The target is large ribosomal subunit protein uL13 from Candidatus Roizmanbacteria.

Target sequence: MSNLTKITKPISVTDIQQAWHLVDMKGKVLGRELPRISTLLQGKHKPTYVPNIDSGDYVVVINASHLLLTGDKMNTKMYDHFSGYPGGLKKTKASDLLEHSPARMVVNGVGGMLPKNKLRDKRLARLFVFADDKHPYTAEFAKK

Starting minibinder sequence: QSKLEIFEFGNKLMNYIIEKIKNPKNLLKEIEEMIEEAESVPEEMKKLIKEFLEEIWPKIEKIKAEETIPLNIIKFEFLQWLFDKLNQ

Every structure and outcome here is a computed view of the interface, not a laboratory measurement.

## Round 1: Glu77 to Val

Glu77, on binder helix 4, hydrogen-bonds to target Ser101 and forms a salt bridge with target Arg104. With Val in its place, predicted affinity decreases, and the starting design stays. Val77 rests against Arg104 but makes neither polar interaction, so the site probably prefers a side chain that can hydrogen-bond.

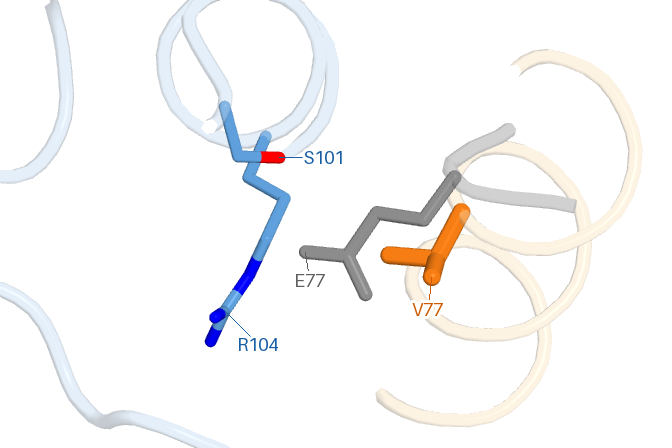
Glu77 to Val, with the old side chain in gray, the new one in orange, and target Ser101 and Arg104 in blue. These views use one predicted model apiece and draw its polar contacts as dashes; the description keeps to bonds found in a majority of the models.

## Round 2: Asn11 to Tyr

Asn11, on binder helix 1, lies against target Phe128. The mutation to Tyr severely compromises predicted affinity and is dropped. The variant cannot be placed reliably on the target, perhaps because there is too little room here for a larger side chain.

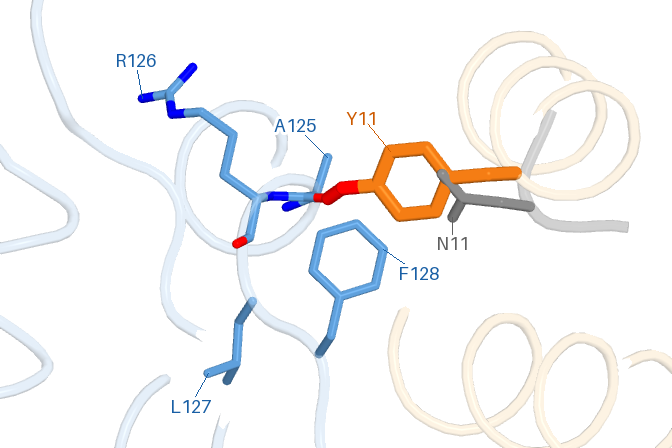
Asn11 to Tyr, with target Ala125, Arg126, Leu127 and Phe128.

## Round 3: Gln1 to Ile

Gln1 begins the binder chain and has no lasting contact with the target. Ile here gives a design predicted to bind more poorly than the best design so far, so Gln stays. Ile1 finds no steady partner either, and the contacts do not explain the loss.

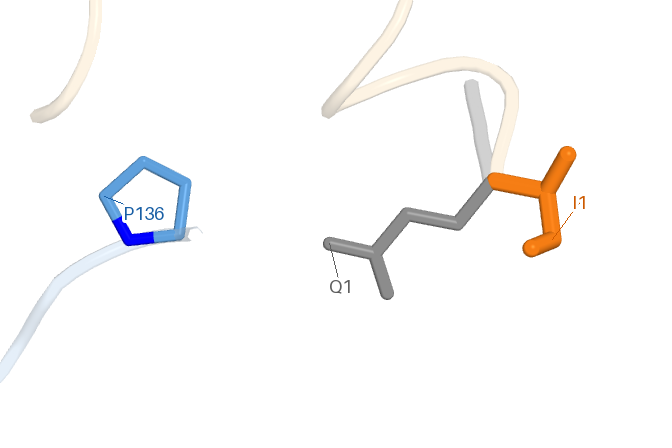
Gln1 to Ile, with target Pro136.

## Round 4: Glu8 to Pro

Glu8, on binder helix 1, leans on target Tyr137 and hydrogen-bonds to it. The Pro variant is modelled as engaging the target far less strongly than the best design so far and is set aside. No dependable bound arrangement emerges. Proline cannot make that hydrogen bond and probably distorts the helix as well.

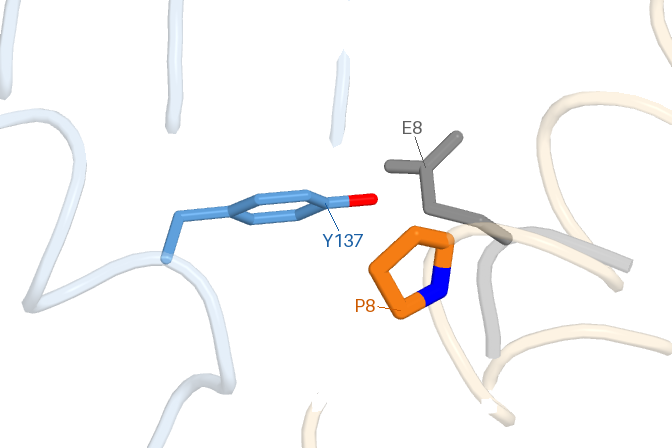
Glu8 to Pro, with target Tyr137.

## Round 5: Phe7 to Glu

Consider Phe7 to Glu, which replaces a ring on binder helix 1 nestled among target Phe128, Phe130, Pro136 and Tyr137. It badly hurts predicted binding and is not kept. The binder's placement becomes uncertain, plausibly because a charged group is costly to bury in this largely aromatic patch.

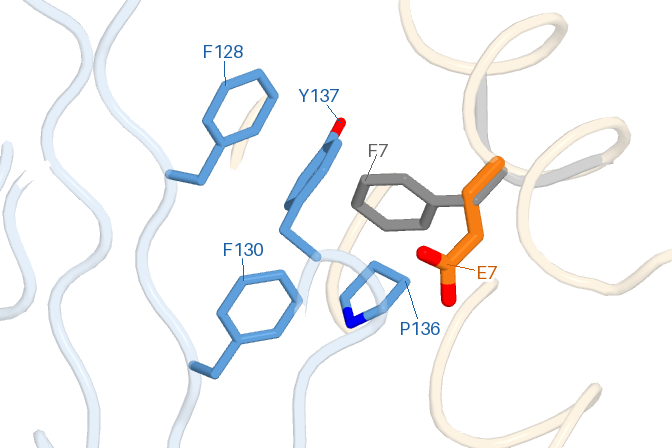
Phe7 to Glu, overlaid on the earlier design's pose, with target Phe128, Phe130, Pro136 and Tyr137.

## Round 6: Ile69 to Asp

Ile69, on binder helix 4, touches target Gly111 and Arg120. The Asp variant is expected to keep about the same affinity, and Ile remains. Asp69 forms a salt bridge with Arg120, while binder Thr68 loses its packing against target Asp121. The new charge pair may roughly offset the lost packing.

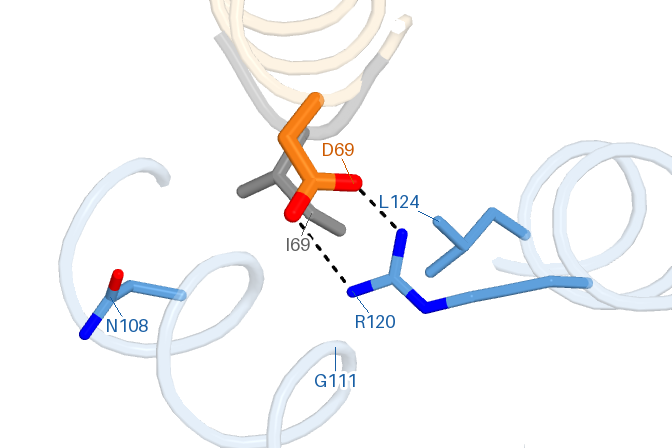
Ile69 to Asp, with target Asn108, Gly111, Arg120 and Leu124.

## Round 7: Phe83 to Lys

Phe83, on binder helix 4, sits against target Phe130, Lys134, His135 and Pro136. When it becomes Lys, predicted affinity falls sharply, so Phe stays. The modelled complex is too uncertain to show new contacts. A flexible, charged chain is probably a poor substitute for the ring, especially beside target Lys134.

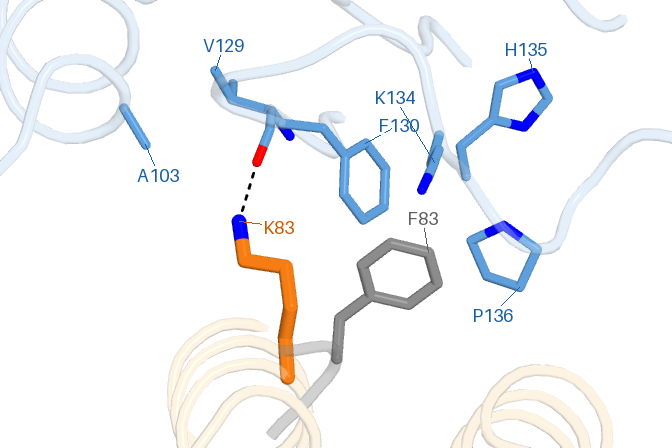
Phe83 to Lys, with target residues including Phe130, Lys134, His135 and Pro136.

## Round 8: Lys62 to Ile

Lys62, on binder helix 3, hydrogen-bonds to the backbone of target Gly84. The mutation to Ile weakens predicted affinity and is discarded. Ile62 lies along target Gly84, Tyr85 and Pro86, but this packing apparently does not replace what the polar lysine provides.

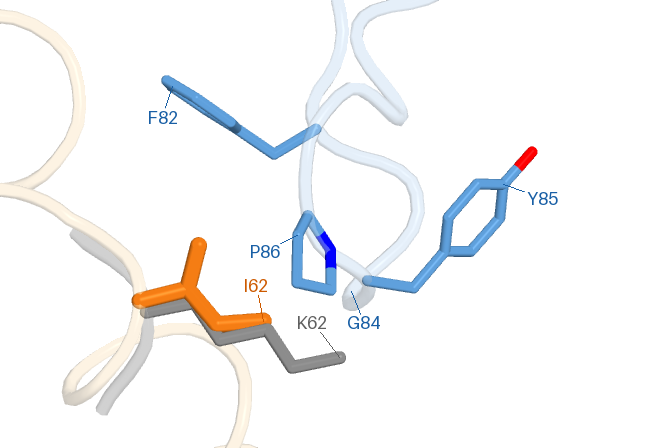
Lys62 to Ile, with target Phe82, Gly84, Tyr85 and Pro86.

## Round 9: Glu67 to Trp

Glu67 occupies a binder loop and has no consistent target partner. With Trp here, the prediction is a poorer binder than the best design so far, and Glu is retained. Trp67 does reach target Phe82, so the contacts alone do not account for the decline.

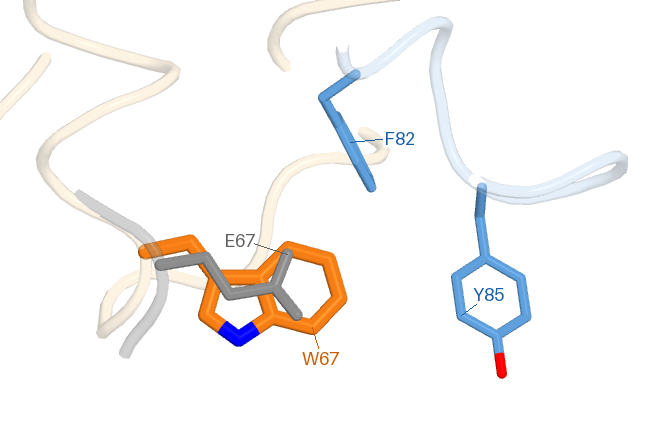
Glu67 to Trp, with target Phe82 and Tyr85.

## Round 10: Asn11 to Gln

Binder Asn11, which touches target Phe128, is lengthened by one methylene group. The Gln variant is predicted to engage the target much less strongly and is dropped. As with Tyr, no reliable complex emerges. Since Gln keeps the amide, the constraint seems to be size or geometry.

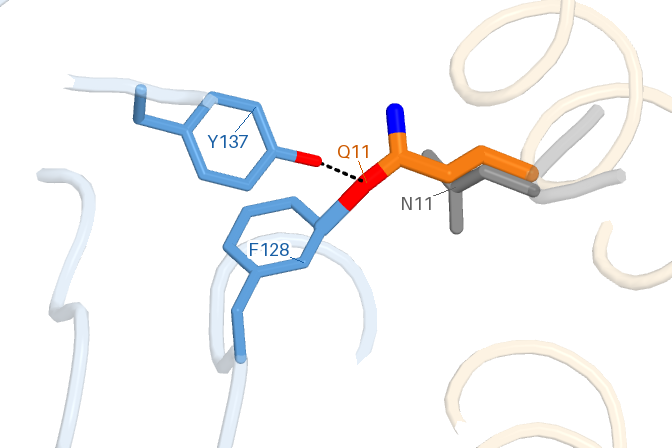
Asn11 to Gln, with target Phe128 and Tyr137.

## Round 11: Asn72 to Phe

Take Asn72 to Phe, on binder helix 4, where Asn hydrogen-bonds to target Asp121 and touches target Leu124. It greatly helps predicted binding, and this becomes the best design so far. Phe72 spreads over Asp121, Leu124 and Ala125 on a target helix, and binder Thr68 gains a hydrogen bond to target Arg120. Covering this partly nonpolar surface is probably worth more than the hydrogen bond given up.

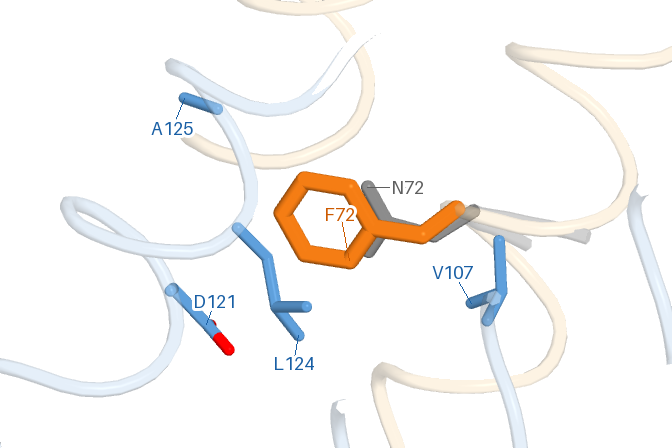
Asn72 to Phe, with target Val107, Asp121, Leu124 and Ala125.

## Round 12: Leu28 to Lys

Leu28, on binder helix 2, makes no sustained contact with the target. The Lys variant is expected to roughly match the affinity of the Phe72 design and is not adopted. Lys28 also stays off the interface, which may explain the tolerance, although binder Lys62 picks up packing against target Gly84.

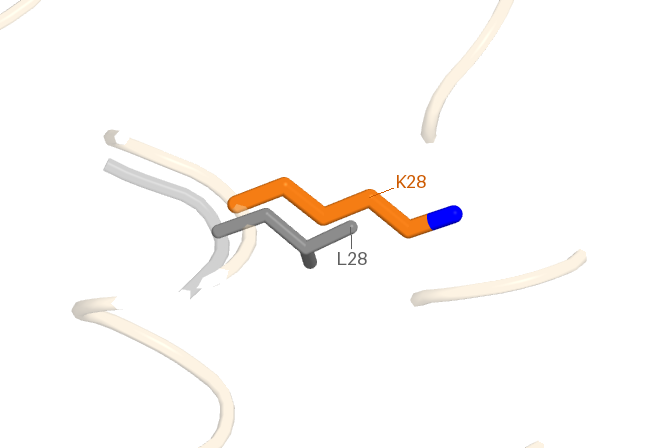
Leu28 to Lys, with no target residue near enough to draw.

## Round 13: Phe76 to Asn

Phe76, on binder helix 4, contacts target Val107, Leu127 and Phe128. With Asn in its place, predicted affinity increases, and Asn76 joins Phe72 in the best design so far. Asn76 touches target Val107 and Val129 and hydrogen-bonds to the Val129 backbone. Binder Lys75 gains a hydrogen bond to the backbone of target Ala125, and binder Gln80 settles against target Phe130. The target strand seems to offer backbone groups that an amide can satisfy and a phenyl ring cannot.

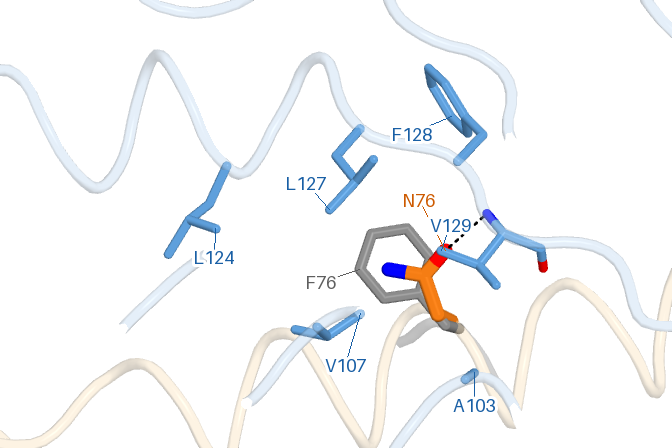
Phe76 to Asn, with target residues including Val107, Leu127, Phe128 and Val129.

## Round 14: Leu79 to Val

Leu79, on binder helix 4, rests on target Phe128. The mutation to Val sharply reduces predicted affinity, so Leu stays. Val79 has no stable target contact, and binder Lys59 now lies near the similarly charged target Arg104. Valine is probably too short to reach the ring, and its branching is less suited to a helix.

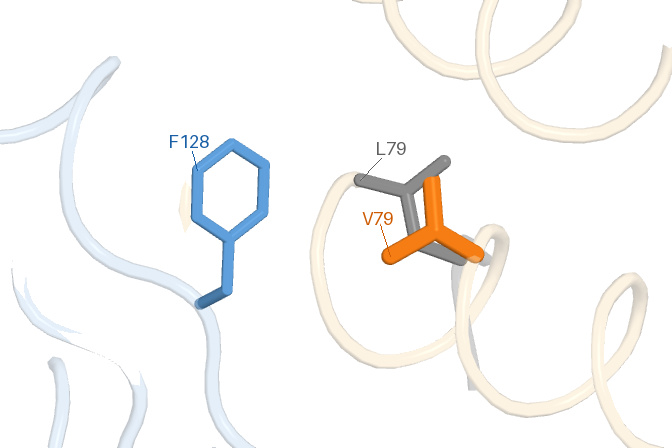
Leu79 to Val, with target Phe128.

## Round 15: Asn76 to Gln

Binder Asn76 touches target Val107 and Val129 and bonds to the latter's backbone. Gln here is predicted to be on par with the best design so far, and Asn is kept. Gln76 hydrogen-bonds to the backbone of target Leu127 and Val129 and touches Phe128, while binder Gln80 loses its packing with target Phe130. Either amide appears able to serve this strand.

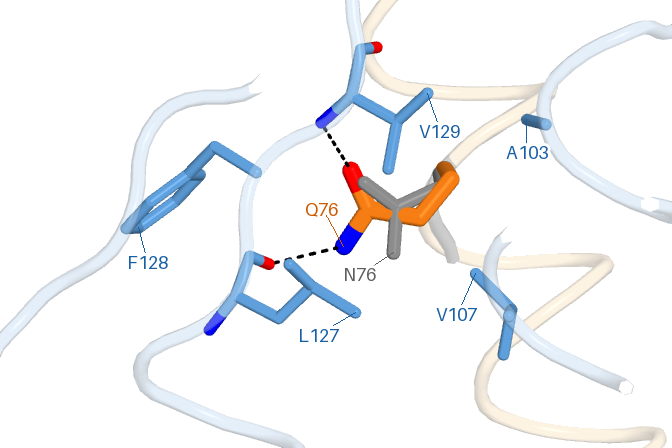
Asn76 to Gln, with target residues including Val107, Leu127, Phe128 and Val129.

## Round 16: Asn15 to His

Asn15, on binder helix 1, only grazes target Ala125. The His variant is modelled as engaging the target about as strongly as the best design so far and is not carried forward. His15 meets Ala125 more fully and binder Pro70 gains contact with target Phe82, but binder Thr68 loses its hydrogen bond to target Arg120. These changes may cancel.

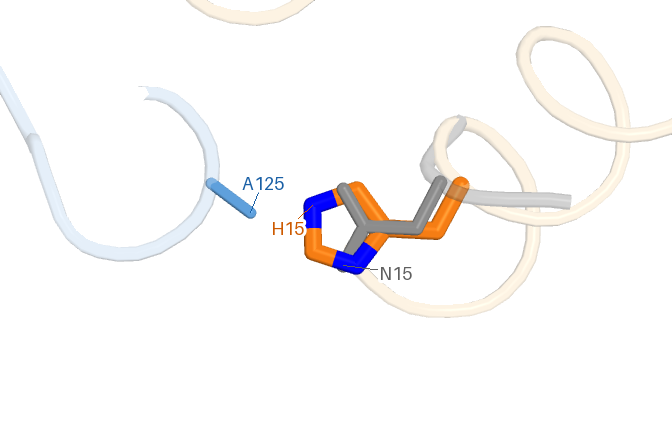
Asn15 to His, with target Ala125.

## Round 17: Lys59 to Gln

Consider Lys59 to Gln, on binder helix 3, where the lysine just brushes target Phe82. It leaves predicted binding essentially unchanged, and Lys remains. Gln59 lies against Phe82, a contact that apparently adds little.

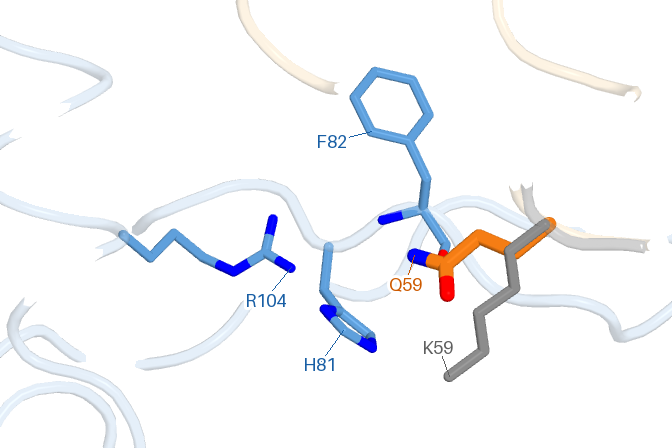
Lys59 to Gln, with target His81, Phe82 and Arg104.

## Round 18: Glu77 to Gln

In the best design so far, binder Glu77 touches and hydrogen-bonds to target Ser101, without its earlier salt bridge. The Gln variant is expected to keep about the same affinity, and Glu stays. Gln77 preserves the hydrogen bond. Together with the Val result in the starting design, this suggests that hydrogen bonding matters more here than charge.

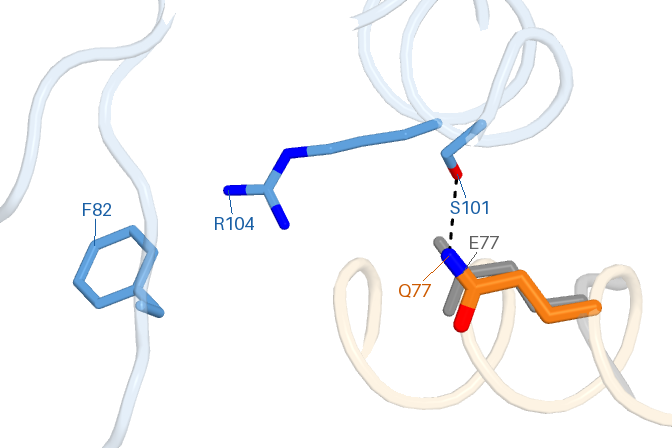
Glu77 to Gln, with target Phe82, Ser101 and Arg104.

## The final design and what the predictions favor

The best design overall carries Asn72 to Phe and Phe76 to Asn. It is predicted to bind far better than the starting design, with a confidently modelled interface.

Final sequence: QSKLEIFEFGNKLMNYIIEKIKNPKNLLKEIEEMIEEAESVPEEMKKLIKEFLEEIWPKIEKIKAEETIPLFIIKNEFLQWLFDKLNQ

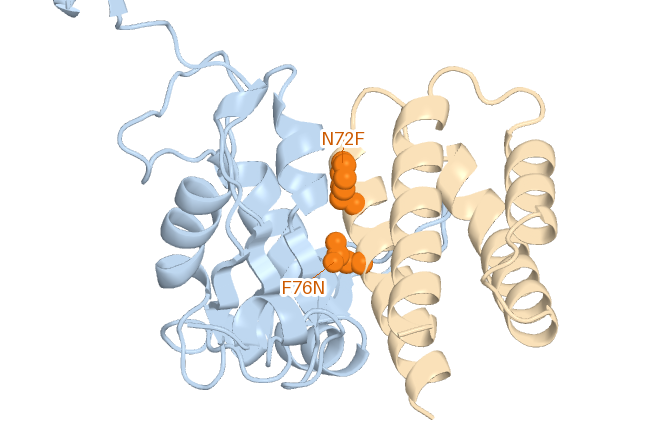
The whole final complex, with the target in pale blue, the binder in pale orange, and the side chains that differ from the start as orange spheres.

The predictions favor an interface carried by binder helices 1 and 4, with nonpolar side chains covering target Phe128, Phe130, Pro136 and Tyr137. On the binder, that means keeping the rings of Phe7 and Phe83 and the reach of Leu79, along with a compact Asn11 and the hydrogen-bonding Glu8. Binder Leu4, Thr68, Ile73, Lys75 and Gln80 also make contacts, but their preferences are untested.

The predicted gains come from an aromatic ring at binder position 72, over target Leu124 and Ala125, and an amide at 76, either Asn or Gln, facing the backbone of target Val129. Binder position 77 favors a hydrogen-bond partner for target Ser101, charged or neutral, and 62 favors Lys over Ile. Positions 15, 28, 59 and 69 tolerate the mutations tried without benefiting.

The predictions argue most strongly against charges at binder positions 7 and 83, proline at 8, larger residues at 11 and a shorter one at 79. They also disfavor Ile at 1 and Trp at 67, and the latter shows that an added contact does not by itself make a better design.